# Shaping a nanobody against bacterial acylphosphatase

Target, a bacterial acylphosphatase: MQIKDNEGGQGGLLKALHIKVAGRVQGVWFRAGTQKAAQDLDLAGWVRNMPDGAVEIHIQGEKTSVDRLLSWCYHGSCGARVDKVDFNETEVDPLLKGFSIRY

Starting nanobody, numbered sequentially along its chain: QVQLVETGGGLVQAGGSLRLSCAASGNTSLIDSRGWYRQAPGKQRELVAAITGDSMILYADSVQGRFTISRDNAKNAVYLQMNSLTPEDTAVYFCNAVLLLRGPTRTLGFYWGQGTQVTVSS

Predicted starting complex, target first:
Amino acid sequence: MQIKDNEGGQGGLLKALHIKVAGRVQGVWFRAGTQKAAQDLDLAGWVRNMPDGAVEIHIQGEKTSVDRLLSWCYHGSCGARVDKVDFNETEVDPLLKGFSIRY
Amino acid sequence: QVQLVETGGGLVQAGGSLRLSCAASGNTSLIDSRGWYRQAPGKQRELVAAITGDSMILYADSVQGRFTISRDNAKNAVYLQMNSLTPEDTAVYFCNAVLLLRGPTRTLGFYWGQGTQVTVSS
């Protein structure tokens, strides 16, 4: 039984999060890992390194997939050491397509 | 506050298997995710596998297909079955727990065990 089609309207199933991840998370492929995870989950948004050593993420899409990307951030890429994750719900940006790394 | 205890490490020949266990005690109702990490001599600690409360599972590429994470919620335990071990798997293995901490902002707390040594001889 494969199915599981999510036929609901966009408003009822869409979610956006702003996420800040602290720890040893720069220089360890964290942004590339985030992009791959987001692409695998069909999410839009972006990820960037912050001057304080953290990584900042905007992620949006179907609610369950957004929550799974947040859970991915608890652990990060193979070489990362995640010490803290802060997040808050934010507005969907309807102009975003795909998931990019920002510099 | 949560306490984590790893067991099951040891010495094994290449090609062999080990099963690690991690028992959690304390305020375990807040645990949102459990994971296994490892640290080889001279290297940084790295993710091996993780399992979330909704049963999403993550594996490092280097162990996918060889290692399996599982859990027993009644025992507050998580396990790592390690098959087809190679010397590159030699490391101290740590379990962790991620807790959703309550407060005015949503923040996650990270807790670690003391680690168990796994040594894979050729």
């Amino acid at each position: 039984m494969q199915i599981k089609d999510n036929e609901g309207g966009q408003g009822g199933l869409l979610k956006a999060l702003h996420i800040k991840v602290a720890g040893r998370v720069q220089g360890v492929w964290f942004r590339a890992g985030t992009q791959k995870a987001a692409q695998d989950l069909d999410l839009a948004g972006w990820v960037r390194n912050m001057p304080d050593g953290a990584v900042e993420i905007h992620i949006q899409g179907e609610k369950t997939s957004v929550d799974r990307l947040l859970s991915w951030c608890y652990h990060g890429s193979c070489g990362a050491r995640v010490d803290k994750v802060d997040f808050n719900e934010t507005e969907v940006d309807p102009l975003l397509k795909g998931f990019s790394i920002r510099y | 506050q949560v306490q984590l205890v790893e067991t099951g490490g040891g010495l094994v020949q290449a090609g062999g298997s080990l099963r690690l266990s991690c028992a959690a005690s304390g305020n375990t109702s807040l645990i949102d995710s459990r994971g296994w990490y490892r640290q080889a001599p001279g290297k940084q600690r790295e993710l091996v596998a993780a399992i979330t409360g909704d049963s999403m599972i993550l594996y490092a590429d280097s162990v996918q297909g060889r290692f399996t994470i599982s859990r027993d919620n009644a025992k507050n335990a998580v396990y790592l079955q390690m098959n087809s071990l190679t010397p590159e798997d030699t490391a101290v293995y740590f379990c962790n727990a991620v807790l959703l901490l309550r407060g005015p902002t949503r923040t996650l707390g990270f807790y670690w065990g003391q680690g168990t040594q796994v040594t894979v001889s050729s």

Every structure and outcome here is a computed prediction, not a measurement.

## Across the binder's CDR loops

Q: The starting sequence, our first parent, has no reliable placement on the target, so its contacts are unknown. What do Gly35 to Pro in CDR1 and Phe110 to Trp in CDR3 together do to affinity?

A: They lower predicted affinity. The placement remains uncertain, and neither substitution can be blamed alone.

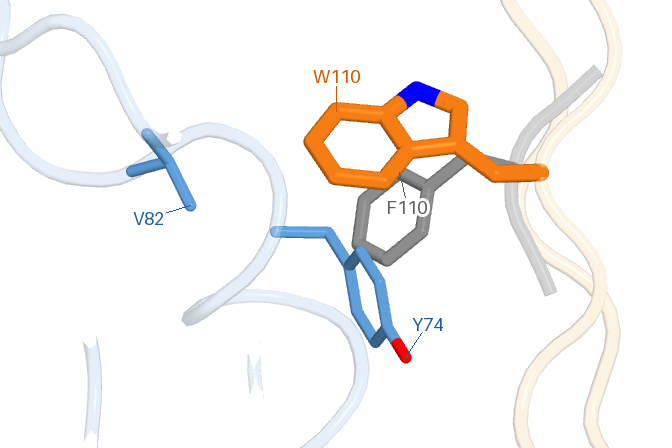
Phe110 to Trp, with the old side chain gray, the new one orange, and target Tyr74 and Val82 blue. Throughout, dashed lines are the polar contacts of just the one model drawn; only those that persist from model to model count as bonds in the text.

Q: Does binding survive Asp32 to Asn, which removes a negative charge from CDR1?

A: It is predicted to weaken. There are no dependable contacts to explain why.

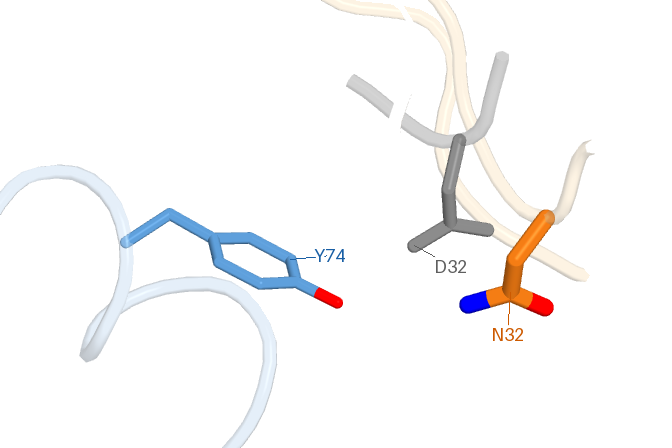
Asp32 to Asn, with target Tyr74.

Q: Does a variant with Asp54 to Ser, a smaller, neutral residue in CDR2, bind less well than the parent sequence?

A: Yes, less well in the model, again without a settled position.

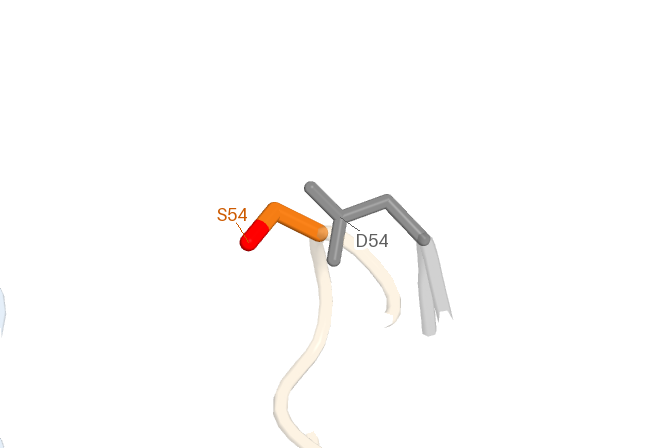
Asp54 to Ser, with the old binder overlaid on the new pose and no target residue close enough to draw.

Q: What do Thr52 to Ile and Met56 to Thr, both in CDR2, do to affinity?

A: They lower computed affinity. The complex is too uncertain to suggest a cause, and the starting sequence remains the parent.

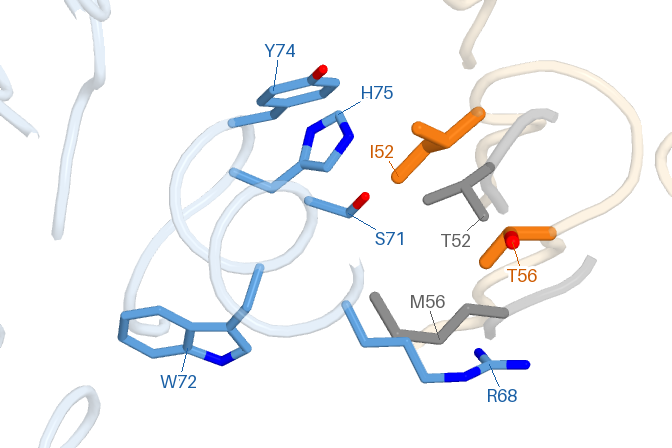
Thr52 to Ile and Met56 to Thr, with target Arg68, Ser71, Trp72, Tyr74 and His75.

Q: Arg106 in CDR3 likewise has no known partner. Does binding survive Arg106 to Asn intact?

A: Yes, and it is predicted to improve, so this variant becomes the parent sequence. The binder now has a defined position, with Asn106 resting against target Phe87 and their backbones hydrogen bonded. Since that bond needs no particular side chain, shedding arginine's length or charge may be what lets the loop settle along this target strand.

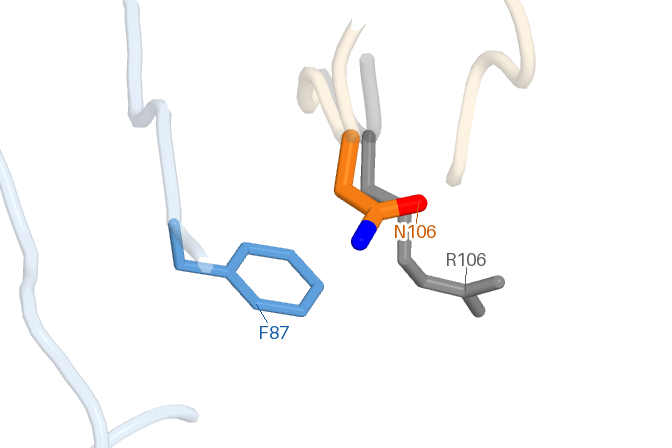
Arg106 to Asn, with target Phe87.

## The target's helix and strand

Q: Binder Asp32 lies against Tyr74 on the target helix and hydrogen bonds to it. Does the Asp32 to Tyr variant bind less well than the parent sequence?

A: Yes, predicted binding is weaker, and the placement becomes uncertain. Losing the hydrogen bond may matter in this parent.

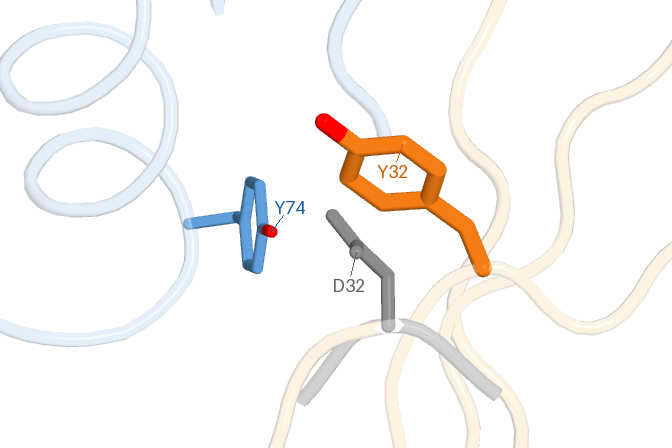
Asp32 to Tyr, with target Tyr74.

Q: What does Asp32 to His, at that same contact with target Tyr74, do to affinity?

A: It lowers modelled affinity and unsettles the complex. This parent appears to accommodate the small carboxylate better than either ring.

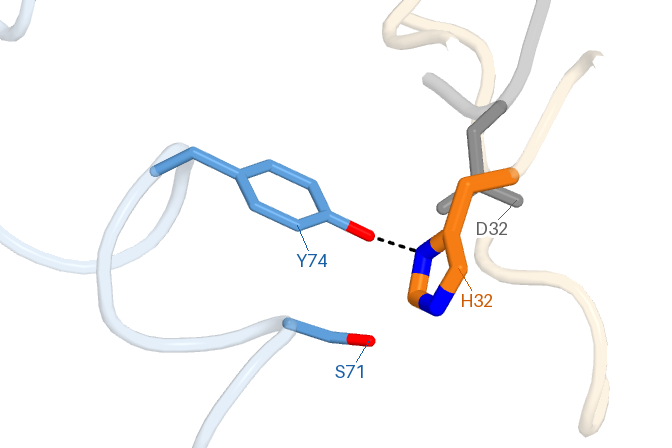
Asp32 to His, with target Ser71 and Tyr74.

Q: Binder Asp54 forms a salt bridge with target Arg68, while Asn106 pairs with target Phe87. Does binding survive Asp54 to Lys plus Asn106 to Arg?

A: No, it weakens sharply in the prediction, leaving no trustworthy placement. Lysine may repel target Arg68, and arginine reverses the earlier gain, but their effects cannot be separated.

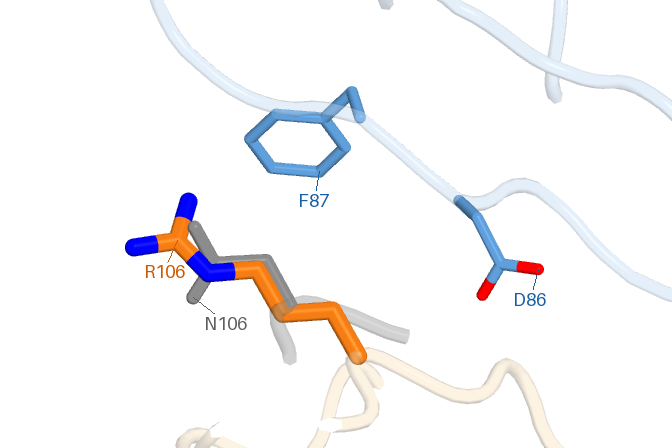
Asn106 to Arg, with target Asp86 and Phe87.

Q: Binder Thr107 touches target Lys84 and hydrogen bonds to target Asp86. Does the Thr107 to Pro variant bind less well?

A: Yes, far less well by prediction, and its position is unresolved. Proline lacks the hydroxyl and restricts the backbone, probably disturbing CDR3's fit along the strand.

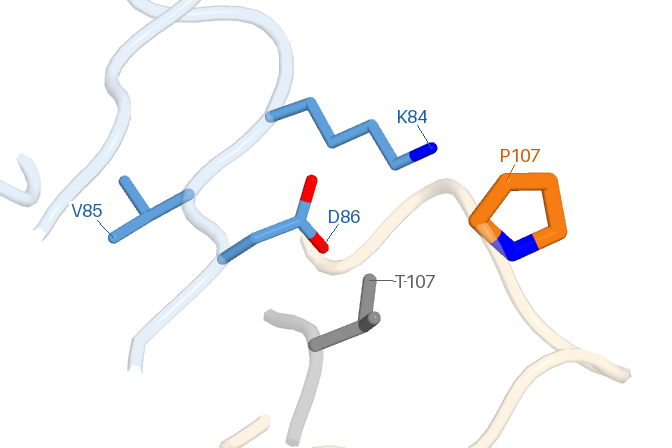
Thr107 to Pro overlaid on the earlier pose, with target Lys84, Val85 and Asp86.

Q: Binder Thr52 sits against Ser71 on the target helix. What does Thr52 to Gly do to affinity?

A: It greatly lowers expected affinity, and the binder loses its defined seat. Glycine removes the contacting side chain and may also loosen CDR2.

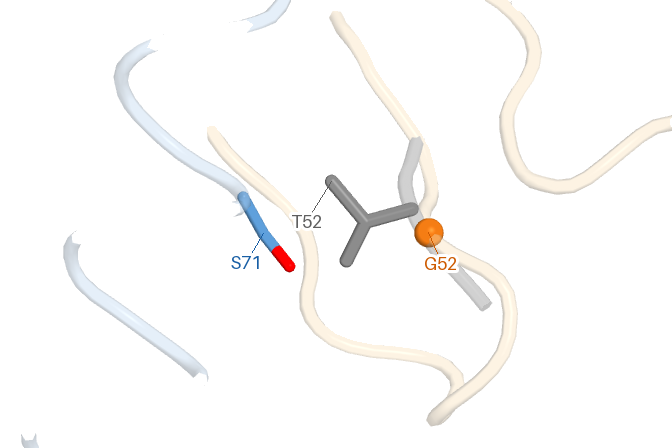
Thr52 to Gly, with target Ser71.

Q: Binder Leu108 in CDR3 contacts target Tyr74 and Val85, pairing backbones with the latter. Does binding survive Leu108 to Lys?

A: Yes, predicted binding is about the same, though the parent keeps leucine. Lys108 preserves those interactions, reaches target Phe87 and hydrogen bonds to target Tyr74. Its hydrocarbon stem plausibly stands in for leucine, while the cost of sheltering a charge may offset the additions.

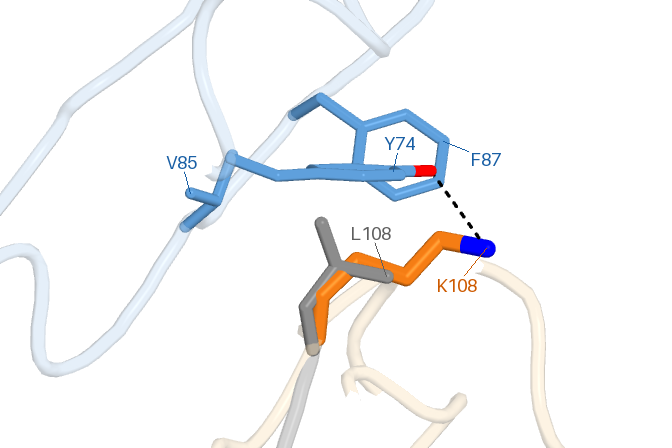
Leu108 to Lys, with target Tyr74, Val85 and Phe87.

Q: In CDR3, Asn96 grazes target His75 and Leu100 leans on target Phe87. Does a variant with Asn96 to Ile and Leu100 to Gly bind less well?

A: Yes, much less well in the model, with no clear placement. Losing hydrophobic cover for target Phe87 is a plausible cause, although Ile96 could also contribute.

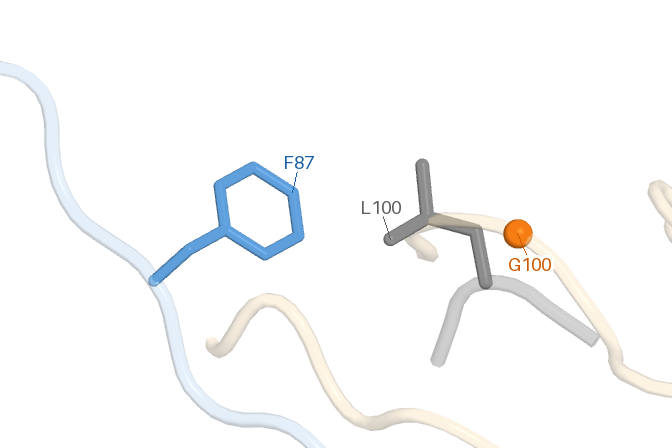
Leu100 to Gly overlaid on the earlier pose, with target Phe87.

Q: Binder Thr105 in CDR3 only brushes target Asp86. What does Thr105 to Ile do to affinity?

A: It raises predicted affinity, and Ile105 joins the parent sequence. Isoleucine makes fuller contact with target Asp86, and binder Thr52 gains a hydrogen bond to the backbone of target Ser71. The larger side chain may seat the loop more snugly.

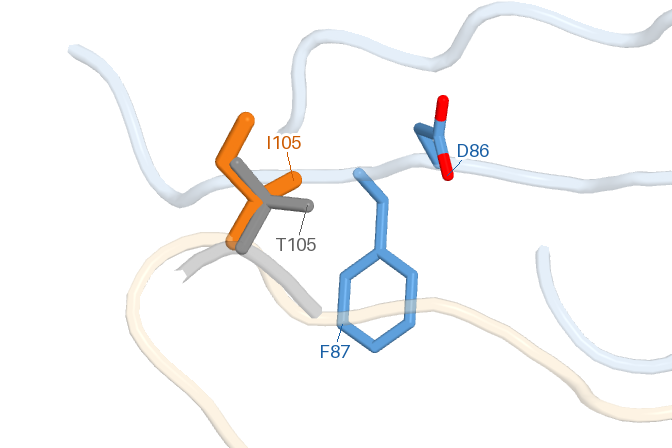
Thr105 to Ile, with target Asp86 and Phe87.

## Around target Tyr74

Q: Binder Asp32 still touches and hydrogen bonds to target Tyr74. With Ile105 in place, does binding survive Asp32 to Tyr?

A: Yes, and computed binding improves, so Tyr32 is carried forward. It lies against target Tyr74 without the hydrogen bond. Binder Asn106 gains a hydrogen bond to the backbone of target Phe87, and Thr107 gains contact with target Lys84. Meanwhile, binder Thr52 loses its recent hydrogen bond, and Gln44 and Met56 lose packing against target Arg24 and Trp72, respectively.

This substitution was unfavorable in a parent differing only at position 105. Perhaps the ring helps only once CDR3 is better seated.

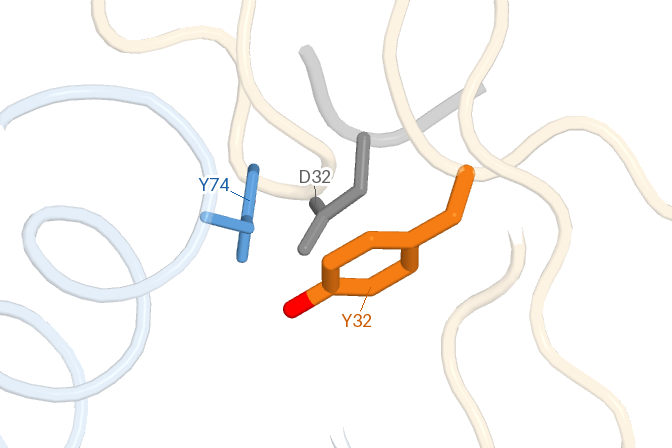
Asp32 to Tyr, with target Tyr74.

Q: Binder Gly109 has no consistent partner, while Phe110 touches target Tyr74, Val82, Asp83 and Lys84. Does a variant with Gly109 to Leu and Phe110 to Leu bind less well?

A: No, it is predicted to bind better, and both leucines enter the parent sequence. Leu109 takes over target Lys84, while Leu110 keeps the other contacts and adds a backbone-to-backbone hydrogen bond with target Asp83. In the binder's framework, Tyr37 gains a hydrogen bond to the backbone of target His75, and Gln44 loses one to target Arg24. Longer strand pairing may explain the gain, but neither substitution can take sole credit.

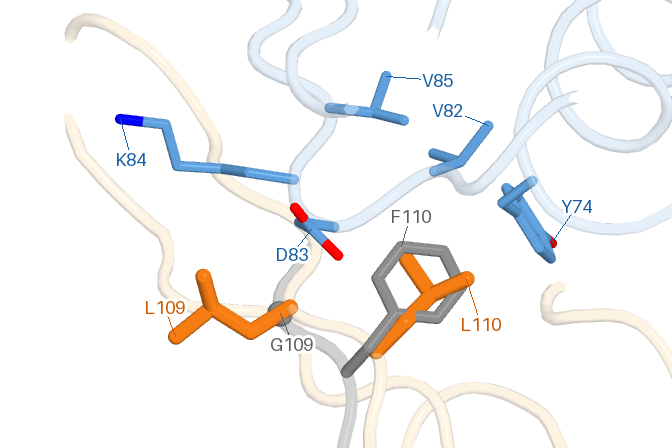
Gly109 to Leu and Phe110 to Leu, with target Tyr74, Val82, Asp83, Lys84 and Val85.

Q: Binder Leu110 now nestles against target Tyr74, Val82 and Asp83. What does Leu110 to Asn do to affinity?

A: It lowers modelled affinity steeply. Asn110 merely skims target Tyr74 and Val82, and the backbone bond to target Asp83 disappears. Binder Gly53 also loses its hydrogen bond to target Tyr74, and Ile105 its contact with target Asn88. Asparagine is close to leucine in size, so its polarity is the likely problem.

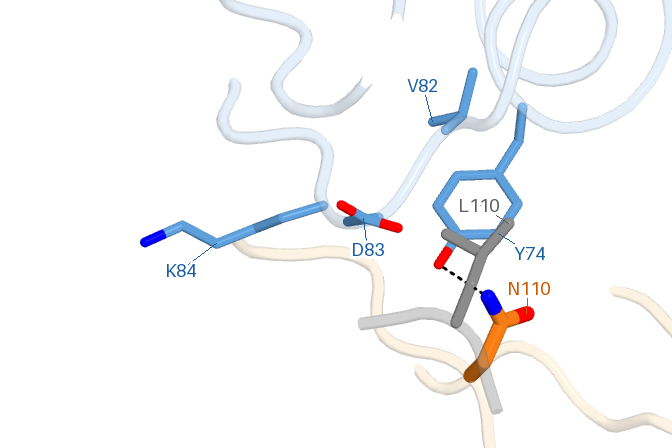
Leu110 to Asn, with target Tyr74, Val82, Asp83 and Lys84.

Q: Binder Leu108 now fits among target Leu70, Tyr74, Val85 and Phe87. Does binding survive Leu108 to Ile intact?

A: No, it is expected to weaken greatly. Ile108 keeps the backbone bond to target Val85 but loses packing against that residue and target Leu70. The binder shifts, pulling Tyr32 and Ser33 off target Tyr74 and breaking Ser33's hydrogen bond to target His75. Branching nearer the backbone probably fits this hollow poorly.

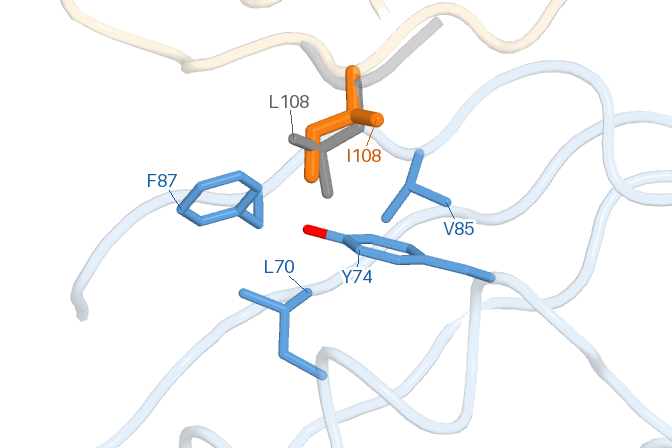
Leu108 to Ile, with target Leu70, Tyr74, Val85 and Phe87.

Q: Within that same cluster of target residues, does the Leu108 to Arg variant bind less well than the parent sequence?

A: Yes, far less well by prediction, and it cannot be placed reliably. Lysine was tolerated in an earlier parent, so charge alone may not explain this. Arginine's broad tip may be too bulky, or the site may now be tighter.

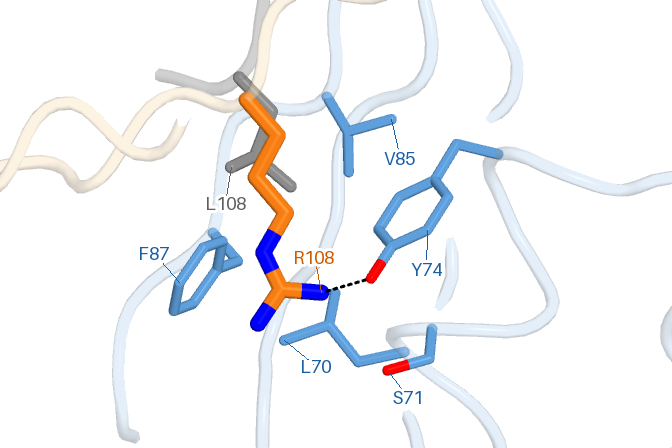
Leu108 to Arg, with target Leu70, Ser71, Tyr74, Val85 and Phe87.

## The whole interface

The best design carries Asp32 to Tyr, Thr105 to Ile, Arg106 to Asn, Gly109 to Leu and Phe110 to Leu. Its interface is confidently modelled, and its predicted binding is far better than the starting nanobody's.

Final sequence: QVQLVETGGGLVQAGGSLRLSCAASGNTSLIYSRGWYRQAPGKQRELVAAITGDSMILYADSVQGRFTISRDNAKNAVYLQMNSLTPEDTAVYFCNAVLLLRGPINTLLLYWGQGTQVTVSS

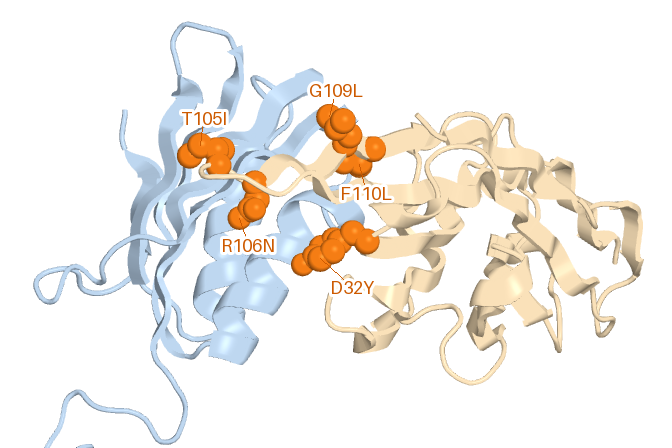
The final complex, with the target pale blue, the binder pale orange, and side chains that differ from the start as orange spheres.

The predictions favor a CDR3 that runs along the target strand, with binder positions 106, 108 and 110 pairing backbones with target Phe87, Val85 and Asp83. They prefer isoleucine to threonine at 105, asparagine to arginine at 106, and threonine to proline at 107. Leucines at 108 and 110 fill the hydrophobic surface beside target Tyr74, while binder Leu100 and Leu109 cover target Phe87 and Lys84.

On the helix side, binder Tyr32 and Ser33 meet target Tyr74, Thr52 meets target Ser71, and framework Tyr37 and Leu47 meet target His75. Tyrosine at 32 is favored only after Ile105 is present.

The predictions argue against glycine at 52, polar asparagine at 110, and isoleucine or arginine at 108. Less certainly, because these came in pairs of substitutions, they also discourage lysine at 54 and glycine at 100.